The target is a DNA-binding transcriptional regulator of the FrmR family from Seleniivibrio, and the sequence shown may be one domain of it. The site is a largely helical surface, basic at one end and acidic at the other.

Target sequence: MEQKANEEIVKRLQRANGHLSKVIEMIMEGDADIDVAQQMQAVSKAVINAKNLYIRNSIDSRLEGSAARDLAELSKFL

The binder is an antibody Fv, which starts as: VH: QVQLTESGPGLVAPSQSLSITCTVSGFSLSRSVVHWVRQPPGKGLEWLVVIYNHDFTEYNSALKSRLSISKDNSKSQVFLKMNSLQTDDTAMYYCARHGSTLYWGQGTTLTVSS VL: DIELTQSPATLSVTPGDSVSLSCRASQSIDRNLHWYQQKSHESPRLLIKYASQLVSGIPSRFSGSGSGTDFTLSINSVETEDFGMYFCQQDKDIPLTFGGGTKLEIK

Modelled complex:
């Protein structure tokens, strides 16, 4: 149950980690500021998206029945 | 300067296994992302596998039952293994470091033939 | 998987002509599109990175444009050494994918 959901989140975070390594190398190689900023923003978005998915899954697993659905709807506004 | 050099067996019989080594220099393998890519004669490039700086790996889904990748950071080497070779596995095999873009090795040819 | 579709498959031109090569992605890849030249039996040579950034040492007759899904490589006044294959490549997402190529050949 939680192991499959956690596997997807771990995969997304591992990809973001590798992408962050790429951004570090871009900075060390002196790549264009705009290209570095765009890649850094992509990493940030990937981590935020993984965080949001993790939080939503954690809320859903703790709440059962109709209350879980309501709380998941409200979390869309965070 | 970044360098990647592939070395492999050249000629292998069908059903056998491939082992190719990518030897790198000019960068830290433990902080790098490395891919394998192949190109059959006269055809396009096909991505095979990646190994990340933290040893996580991802495989081409069509080939993943036959592929494995590993590395030895202390020897600056990345290893590609492919099982159950067939003639359509004949290709140029490249390793590439993924920095800002791909930095390619010169490639090594694999011919699968009886 | 992100599919890259290159067109045309072949361009037949005379040296001095100017050409444009197209690469279209099946979904947005932002600016994570790179252009390569490949001559027979050689590894790919990077020309343009991040859609439009000319690589050091590449002649200024090469340029790139586009973002999202539609990308163009332009060669202003083709020279004889420019004939060969041209590929686009994306690294927005895994798996990395490559276009099928455009062959630039002498007319």
């Amino acid at each position: 149950m939680e192991q499959k959901a956690n596997e997807e989140i771990v995969k997304r975070l591992q990809r973001a980690n590798g992408h962050l390594s790429k951004v570090i190398e871009m900075i060390m190689e002196g790549d264009a500021d705009i290209d570095v900023a765009q890649q850094m923003q992509a990493v940030s978005k990937a981590v935020i998206n993984a965080k949001n998915l993790y939080i939503r899954n954690s809320i859903d697993s703790r709440l059962e029945g109709s209350a879980a659905r309501d709380l998941a709807e409200l979390s869309k506004f965070l | 300067q970044v360098q990647l050099t592939e070395s492999g067996p050249g000629l292998v019989a069908p059903s056998q296994s491939l082992s190719i080594t990518c030897t790198v220099s000019g960068f830290s393998l433990s902080r790098s992302v490395v891919h394998w890519v192949r190109q059959p004669p006269g055809k396009g490039l096909e991505w095979l596998v990646v190994i990340y700086n933290h040893d996580f790996t991802e495989y081409n889904s069509a080939l993943k039952s036959r592929l494995s990748i590993s590395k030895d950071n202390s020897k600056s080497q990345v290893f590609l293994k492919m099982n159950s070779l067939q003639t359509d596995d004949t290709a140029m095999y490249y390793c590439a470091r993924h920095g800002s873009t791909l930095y390619w090795g010169q490639g090594t040819t694999l011919t699968v033939s009886s | 998987d992100i599919e890259l579709t290159q067109s045309p498959a072949t361009l037949s031109v005379t040296p001095g002509d100017s050409v444009s090569l197209s690469c279209r992605a099946s979904q947005s890849i932002d600016r994570n599109l790179h252009w390569y030249q490949q001559k027979s039996h050689e590894s790919p040579r990077l020309l343009i990175k991040y859609a439009s950034q000319l690589v050091s040492g590449i002649p200024s007759r090469f340029s790139g444009s586009g973002s999202g899904t539609d990308f163009t490589l332009s060669i202003n006044s083709v020279e004889t050494e420019d004939f060969g294959m041209y590929f686009c490549q994306q690294d927005k997402d895994i798996p990395l994918t490559f276009g099928g190529g455009t062959k630039l050949e002498i007319k």

Heavy-chain residues carry the prefix H:, light-chain residues L:, and target residues none. Numbering is sequential along each chain, not by an antibody scheme. Every structure and every effect on binding described here comes from computation, not experiment. Each trial modifies the incumbent, the best design so far, and is compared with it.

## Trial 1: Positions H:53, H:99 and L:32

Which direction does predicted binding move with H:Asn53Leu + H:Gly99Leu + L:Asn32Ser? Sharply downward, so the starting design remains the incumbent.

Originally, H:Asn53 in CDR-H2 grazes Asn17, Gly18 and Ser21, H:Gly99 in CDR-H3 grazes Lys22 and Glu25, and L:Asn32 in CDR-L1 hydrogen-bonds to Gln39. The variant has no reliable bound model. Leucines may crowd these polar surroundings, but no single replacement can be blamed.

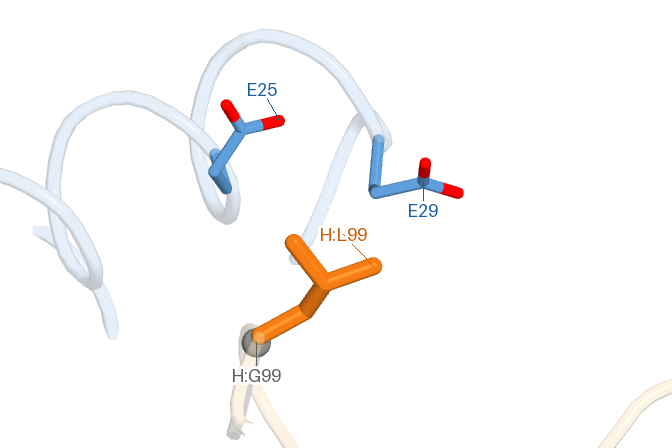
H:Gly99Leu near Glu25 and Glu29, with the old side chain in gray, the new one in orange and target residues in blue. Throughout, dashed lines are the polar contacts of just the one model drawn; the text follows the consensus of the predictions, so the two can differ.

## Trial 2: Position H:56

Does H:Phe56Leu render the binder less effective at binding the target? No; it is predicted to be about equally effective, and the incumbent stays.

Leucine rests against Lys11 and Gln14 just as phenylalanine does, while contacts elsewhere come and go. The carbon stretches of those target side chains apparently need no aromatic partner.

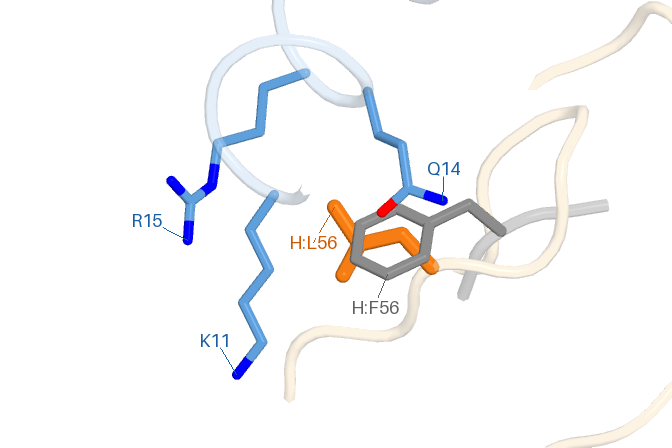
H:Phe56Leu with the target's Lys11, Gln14 and Arg15.

## Trial 3: Position H:100

Hypothetically, would H:Ser100Lys make this binder worse at binding the target or better? Worse, by prediction, so it is dropped.

H:Ser100 in CDR-H3 lies against Met26 and hydrogen-bonds to Glu29. With lysine, no dependable pose emerges. A positive charge looks attractive beside a glutamate, but the long side chain may not fit where a small hydroxyl does.

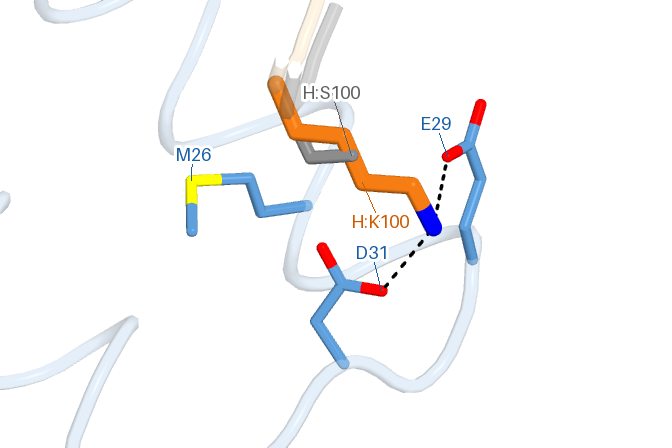
H:Ser100Lys with the target's Met26, Glu29 and Asp31.

## Trial 4: Positions H:53, H:56 and H:98

Which way does computed binding move with H:Asn53Gln + H:Phe56Leu + H:His98Gln? Strongly upward, and this variant becomes the incumbent.

H:Gln53 hydrogen-bonds to Ser21, which the shorter asparagine only brushes. In CDR-H3, H:His98 scarcely meets Lys22, whereas H:Gln98 packs against it and hydrogen-bonds to the Gly18 backbone. H:Leu56 keeps Lys11 and Gln14 and adds a backbone hydrogen bond to Gln14. Elsewhere, L:Lys49 gains a salt bridge to Glu29, L:Gln53 engages Asp31 and Ala32, and H:Tyr52 loses Gly18.

Since the leucine alone is neutral, the reach of the glutamines is a plausible explanation, though neither is tested separately.

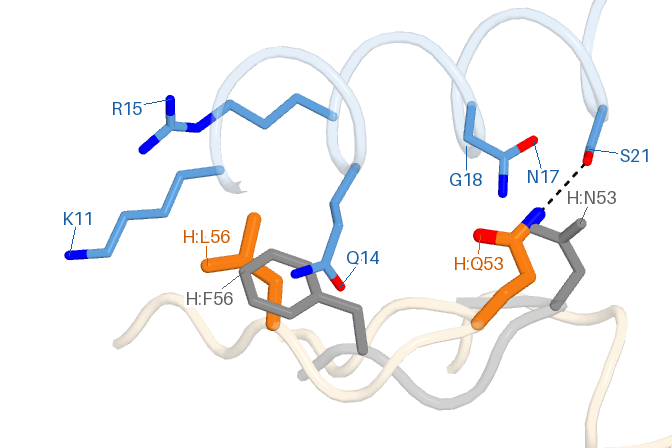
H:Phe56Leu and H:Asn53Gln with the target's Lys11, Gln14, Arg15, Asn17, Gly18 and Ser21.

## Trial 5: Positions H:52, H:56 and H:100

Does H:Tyr52Phe + H:Leu56Tyr + H:Ser100Ala leave the binder less effective? Yes, it is predicted to be less effective, and the incumbent holds.

H:Phe52 preserves the tyrosine's packing on Arg15 and adds Gly18. H:Tyr56 extends its packing to Arg15 but lacks the backbone bond to Gln14. H:Ala100 still meets Met26 but has no hydroxyl for Glu29, and H:Gln98 loses its bond to Gly18. Extra packing may not repay lost hydrogen bonds, although the replacements cannot be judged individually.

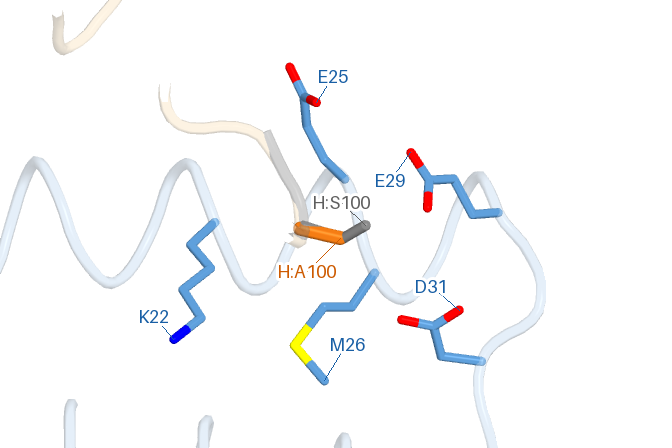
H:Ser100Ala with the target's Lys22, Glu25, Met26, Glu29 and Asp31.

## Trial 6: Position L:30

Would L:Asp30Thr make this binder worse or better? Neither, as modelled, and it is not adopted.

Neither aspartate nor threonine at this CDR-L1 position makes lasting contact with the target, which probably explains the indifference. Elsewhere, the backbone bond to Gln14 passes from H:Leu56 to H:His54, and L:Gln53 loses a hydrogen bond to Asp35.

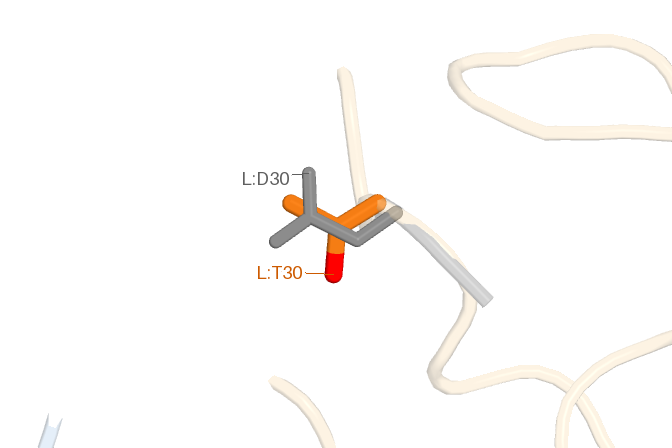
L:Asp30Thr, with no target residue near enough to be drawn.

## Trial 7: Position L:32

Where does predicted binding go with L:Asn32Ser? Nowhere; it stays roughly flat, and the incumbent is retained.

Serine hydrogen-bonds to Gln39 as asparagine does, so either small polar group seems adequate. H:Leu56 loses its backbone bond to Gln14 at no evident cost. This points toward the leucines as the problem in trial 1, albeit on a different background.

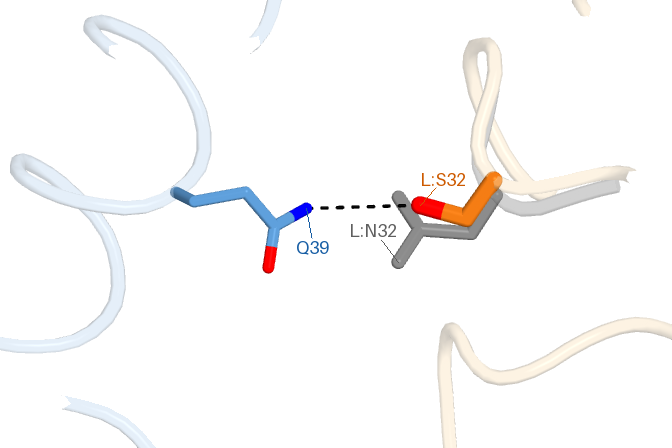
L:Asn32Ser with the target's Gln39.

## Trial 8: Positions H:52, H:53 and L:31

Does H:Tyr52Ile + H:Gln53Asp + L:Arg31Ser make the binder less effective? Yes, far less by prediction, so it is discarded.

In the incumbent, H:Tyr52 packs against Arg15, H:Gln53 bonds to Ser21, and L:Arg31 in CDR-L1 forms a salt bridge with Asp35. The variant cannot be placed on the target with confidence. It gives up a ring, some reach and a positive charge together, and any of these could matter.

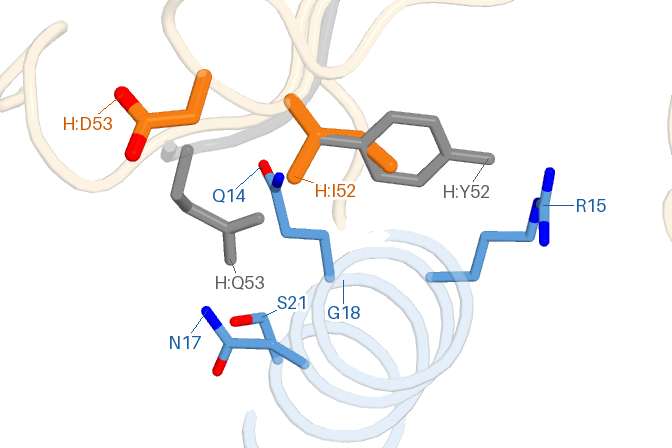
H:Tyr52Ile and H:Gln53Asp, laid onto the earlier design's pose, with the target's Gln14, Arg15, Asn17, Gly18 and Ser21.

## Trial 9: Position H:53

Hypothetically, would H:Gln53Pro make binding worse or better? Much worse in the computation, and glutamine stays.

Proline cannot supply the hydrogen bond to Ser21 and only skims Gln14. H:His54 and H:Leu56 also lose contacts with Gln14, and H:Gln98 its bond to Gly18. Proline's constrained backbone may therefore disturb the loop, besides removing a polar group.

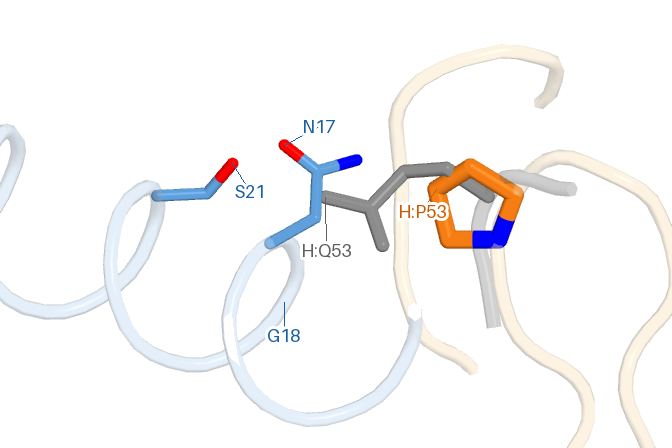
H:Gln53Pro with the target's Asn17, Gly18 and Ser21.

## Trial 10: Position H:52

Which direction does modelled binding take with H:Tyr52Ser? Steeply downward, leaving the incumbent in place.

Tyrosine lies against Arg15, whereas serine makes no stable target contact. H:Leu56 picks up Arg15 and new hydrogen bonds form elsewhere, but bonds to Gln14, Gly18 and Ala32 vanish. An aromatic ring offers arginine a broad, flat surface, which serine is presumably too small to replace.

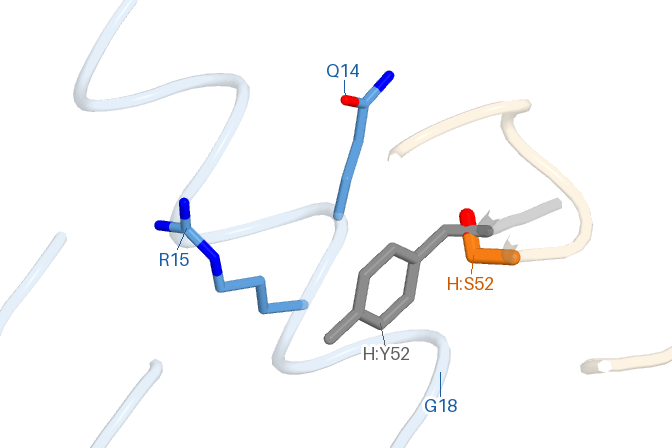
H:Tyr52Ser with the target's Gln14, Arg15 and Gly18.

## Trial 11: Position H:58

Does H:Glu58Lys render the binder less effective? Yes, it is expected to be far less effective, and it is rejected.

H:Glu58 in CDR-H2 packs against Arg15 and forms a salt bridge with it. Lysine instead puts a positive charge beside the arginine, and hydrogen bonds to Gln14 and Ala32 are lost elsewhere. Turning attraction into repulsion is the likely cause.

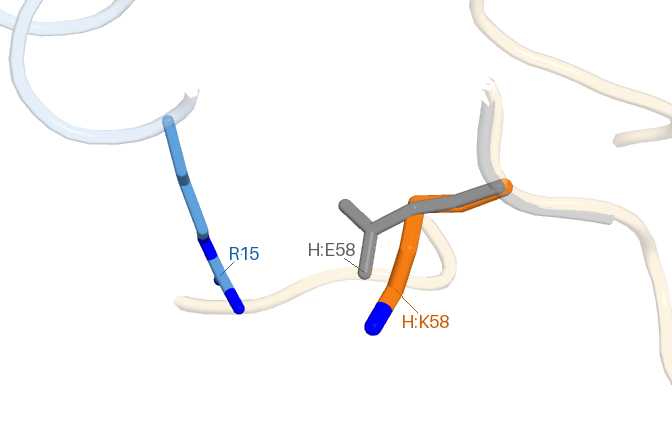
H:Glu58Lys with the target's Arg15.

## Trial 12: Position H:52

Would H:Tyr52Lys make this binder worse or better? Far worse, by prediction, so tyrosine remains.

The packing on Arg15 gives way to a complex with no trustworthy pose. Lysine may repel the arginine, but uncharged serine also fares badly, so the missing ring is the more general explanation. That reading fits the isoleucine of trial 8 too.

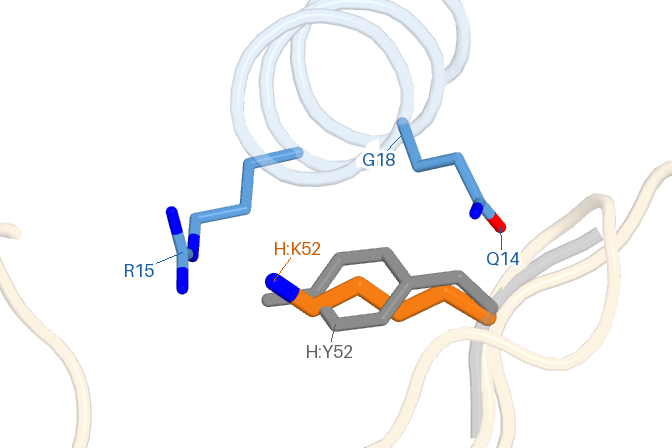
H:Tyr52Lys, laid onto the earlier design's pose, with the target's Gln14, Arg15 and Gly18.

## Trial 13: Position H:56

Which way does predicted binding move with H:Leu56Trp? A long way downward, and leucine is kept.

Tryptophan still packs against Lys11 and Gln14, but the backbone bond to Gln14 disappears. That bond also goes in the neutral trial 7, so the contacts do not explain the drop. Since phenylalanine and leucine perform alike, tryptophan may simply exceed a size limit.

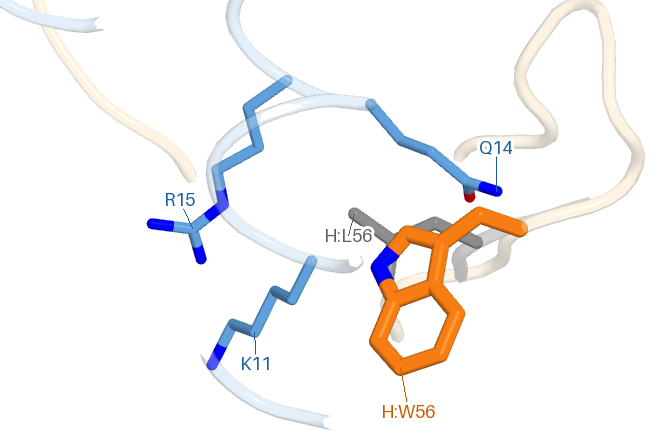
H:Leu56Trp with the target's Lys11, Gln14 and Arg15.

## Trial 14: Position H:54

Does H:His54Lys make the binder less effective? No, it is predicted to be more effective, and it joins the incumbent.

Histidine and lysine at this CDR-H2 position both pack against Gln14, and no new salt bridge appears. The flexible lysine may settle more comfortably on the helix, but the contacts leave the gain unexplained.

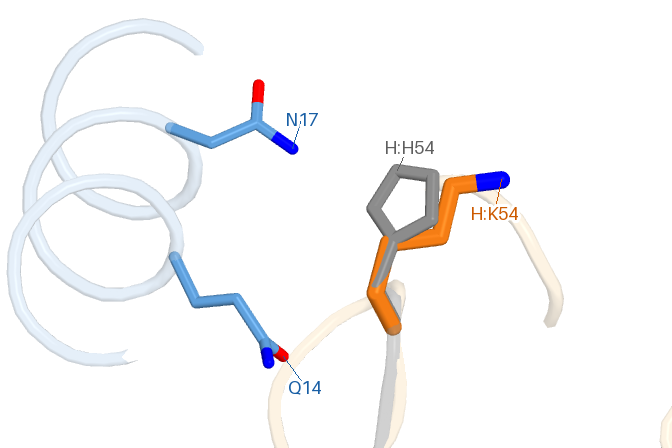
H:His54Lys with the target's Gln14 and Asn17.

## Trial 15: Position L:50

Hypothetically, would L:Tyr50Trp make binding worse or better? Better, as computed, and it is carried forward in the new incumbent.

L:Tyr50 in CDR-L2 lies against Met26 and Asp35. Tryptophan keeps both, extends to Lys22 and Gln39, and hydrogen-bonds to Asp31. Meanwhile, H:Ser100 switches its hydrogen bond from Glu29 to Asp31. This patch seems to have room for the larger ring, which combines a wide nonpolar face with an NH donor.

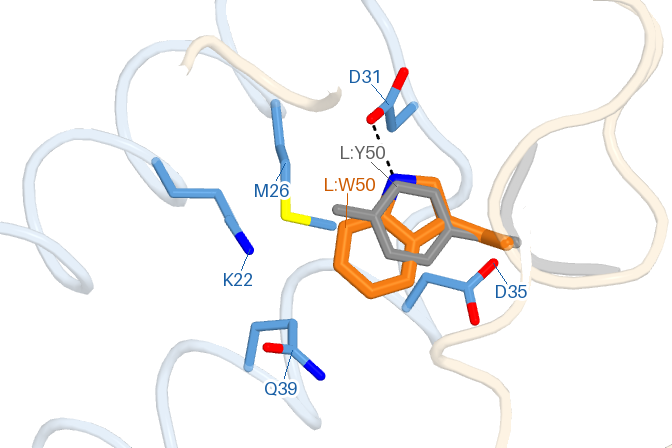
L:Tyr50Trp with the target's Lys22, Met26, Asp31, Asp35 and Gln39.

## Trial 16: Position H:33

Which direction does predicted binding move with H:Val33Thr? Downward, so the incumbent is unchanged.

Both residues at this CDR-H1 position make only glancing contact with Gly18. With threonine, however, H:Tyr52 and H:Gln98 lose their contacts with Gly18, and H:Gln53 no longer packs against Asn17. Valine may support these neighbours in a way that the similarly shaped but polar threonine cannot.

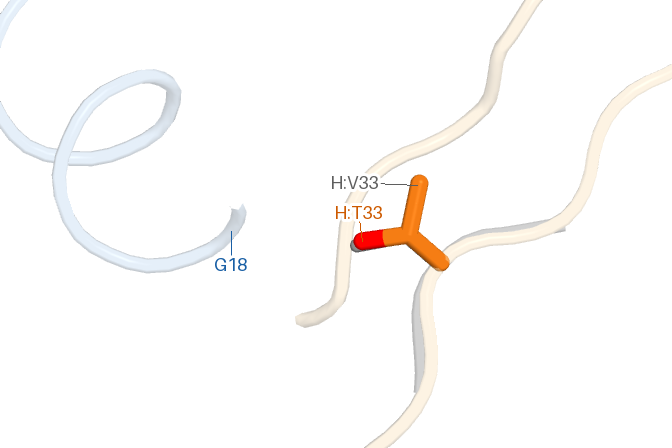
H:Val33Thr with the target's Gly18.

## Trial 17: Position L:31

Does L:Arg31Ile render the binder less effective? Yes, far less in the prediction, and arginine is retained.

The salt bridge to Asp35 becomes mere packing, while L:Trp50 loses Asp35 and H:Gln53 loses Asn17. A hydrocarbon side chain cannot balance a carboxylate, so the lost charge probably matters, as it may with the serine in trial 8.

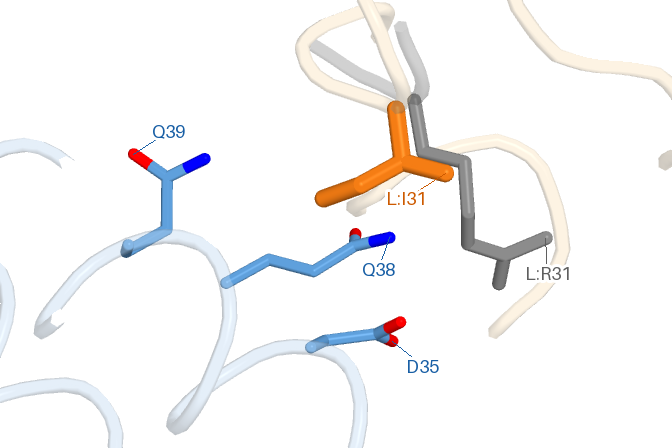
L:Arg31Ile with the target's Asp35, Gln38 and Gln39.

## The resulting design

The best design overall comes from trial 15 and carries H:Asn53Gln + H:His54Lys + H:Phe56Leu + H:His98Gln + L:Tyr50Trp. Its interface is confidently modelled, and it is predicted to bind far better than the start.

Final sequence: VH: QVQLTESGPGLVAPSQSLSITCTVSGFSLSRSVVHWVRQPPGKGLEWLVVIYQKDLTEYNSALKSRLSISKDNSKSQVFLKMNSLQTDDTAMYYCARQGSTLYWGQGTTLTVSS VL: DIELTQSPATLSVTPGDSVSLSCRASQSIDRNLHWYQQKSHESPRLLIKWASQLVSGIPSRFSGSGSGTDFTLSINSVETEDFGMYFCQQDKDIPLTFGGGTKLEIK

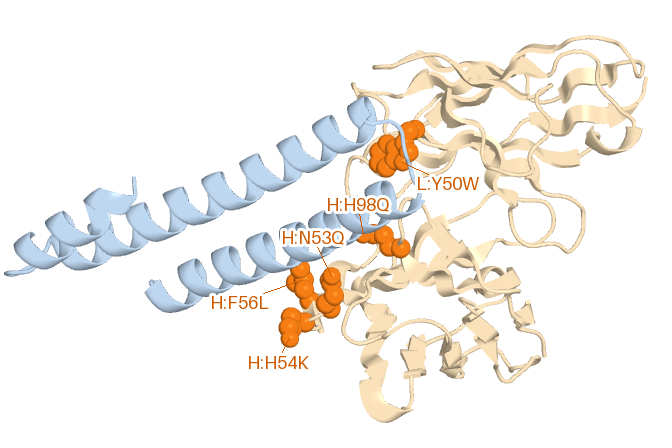
The whole final complex, with the target in pale blue, the binder in pale orange and side chains that differ from the start as orange spheres.

## What this target wants

At the basic end, the predictions favor an aromatic ring at H:52 and a negative charge at H:58, both meeting Arg15. Beside Gln14, they favor lysine over histidine at H:54 and a moderately sized hydrophobic residue at H:56. In the middle, they favor the combination with glutamines at H:53 and H:98, bonding to Ser21 and the Gly18 backbone, with valine nearby at H:33.

Toward the acidic end, they favor tryptophan at L:50 across Met26 and its neighbours, arginine at L:31 for Asp35, and small polar residues at H:100 and L:32. The model also pairs H:Arg97 with Glu25, H:Tyr103 with Glu29, L:Lys49 with Glu29 and Asp31, L:Gln53 with Ala32 and Asp35, and L:Asp91 with Lys22, though no trial tests those positions.

The predictions argue against removing the ring at H:52, breaking the charge pairs with Arg15 or Asp35, and placing threonine at H:33, proline at H:53, tryptophan at H:56 or lysine at H:100.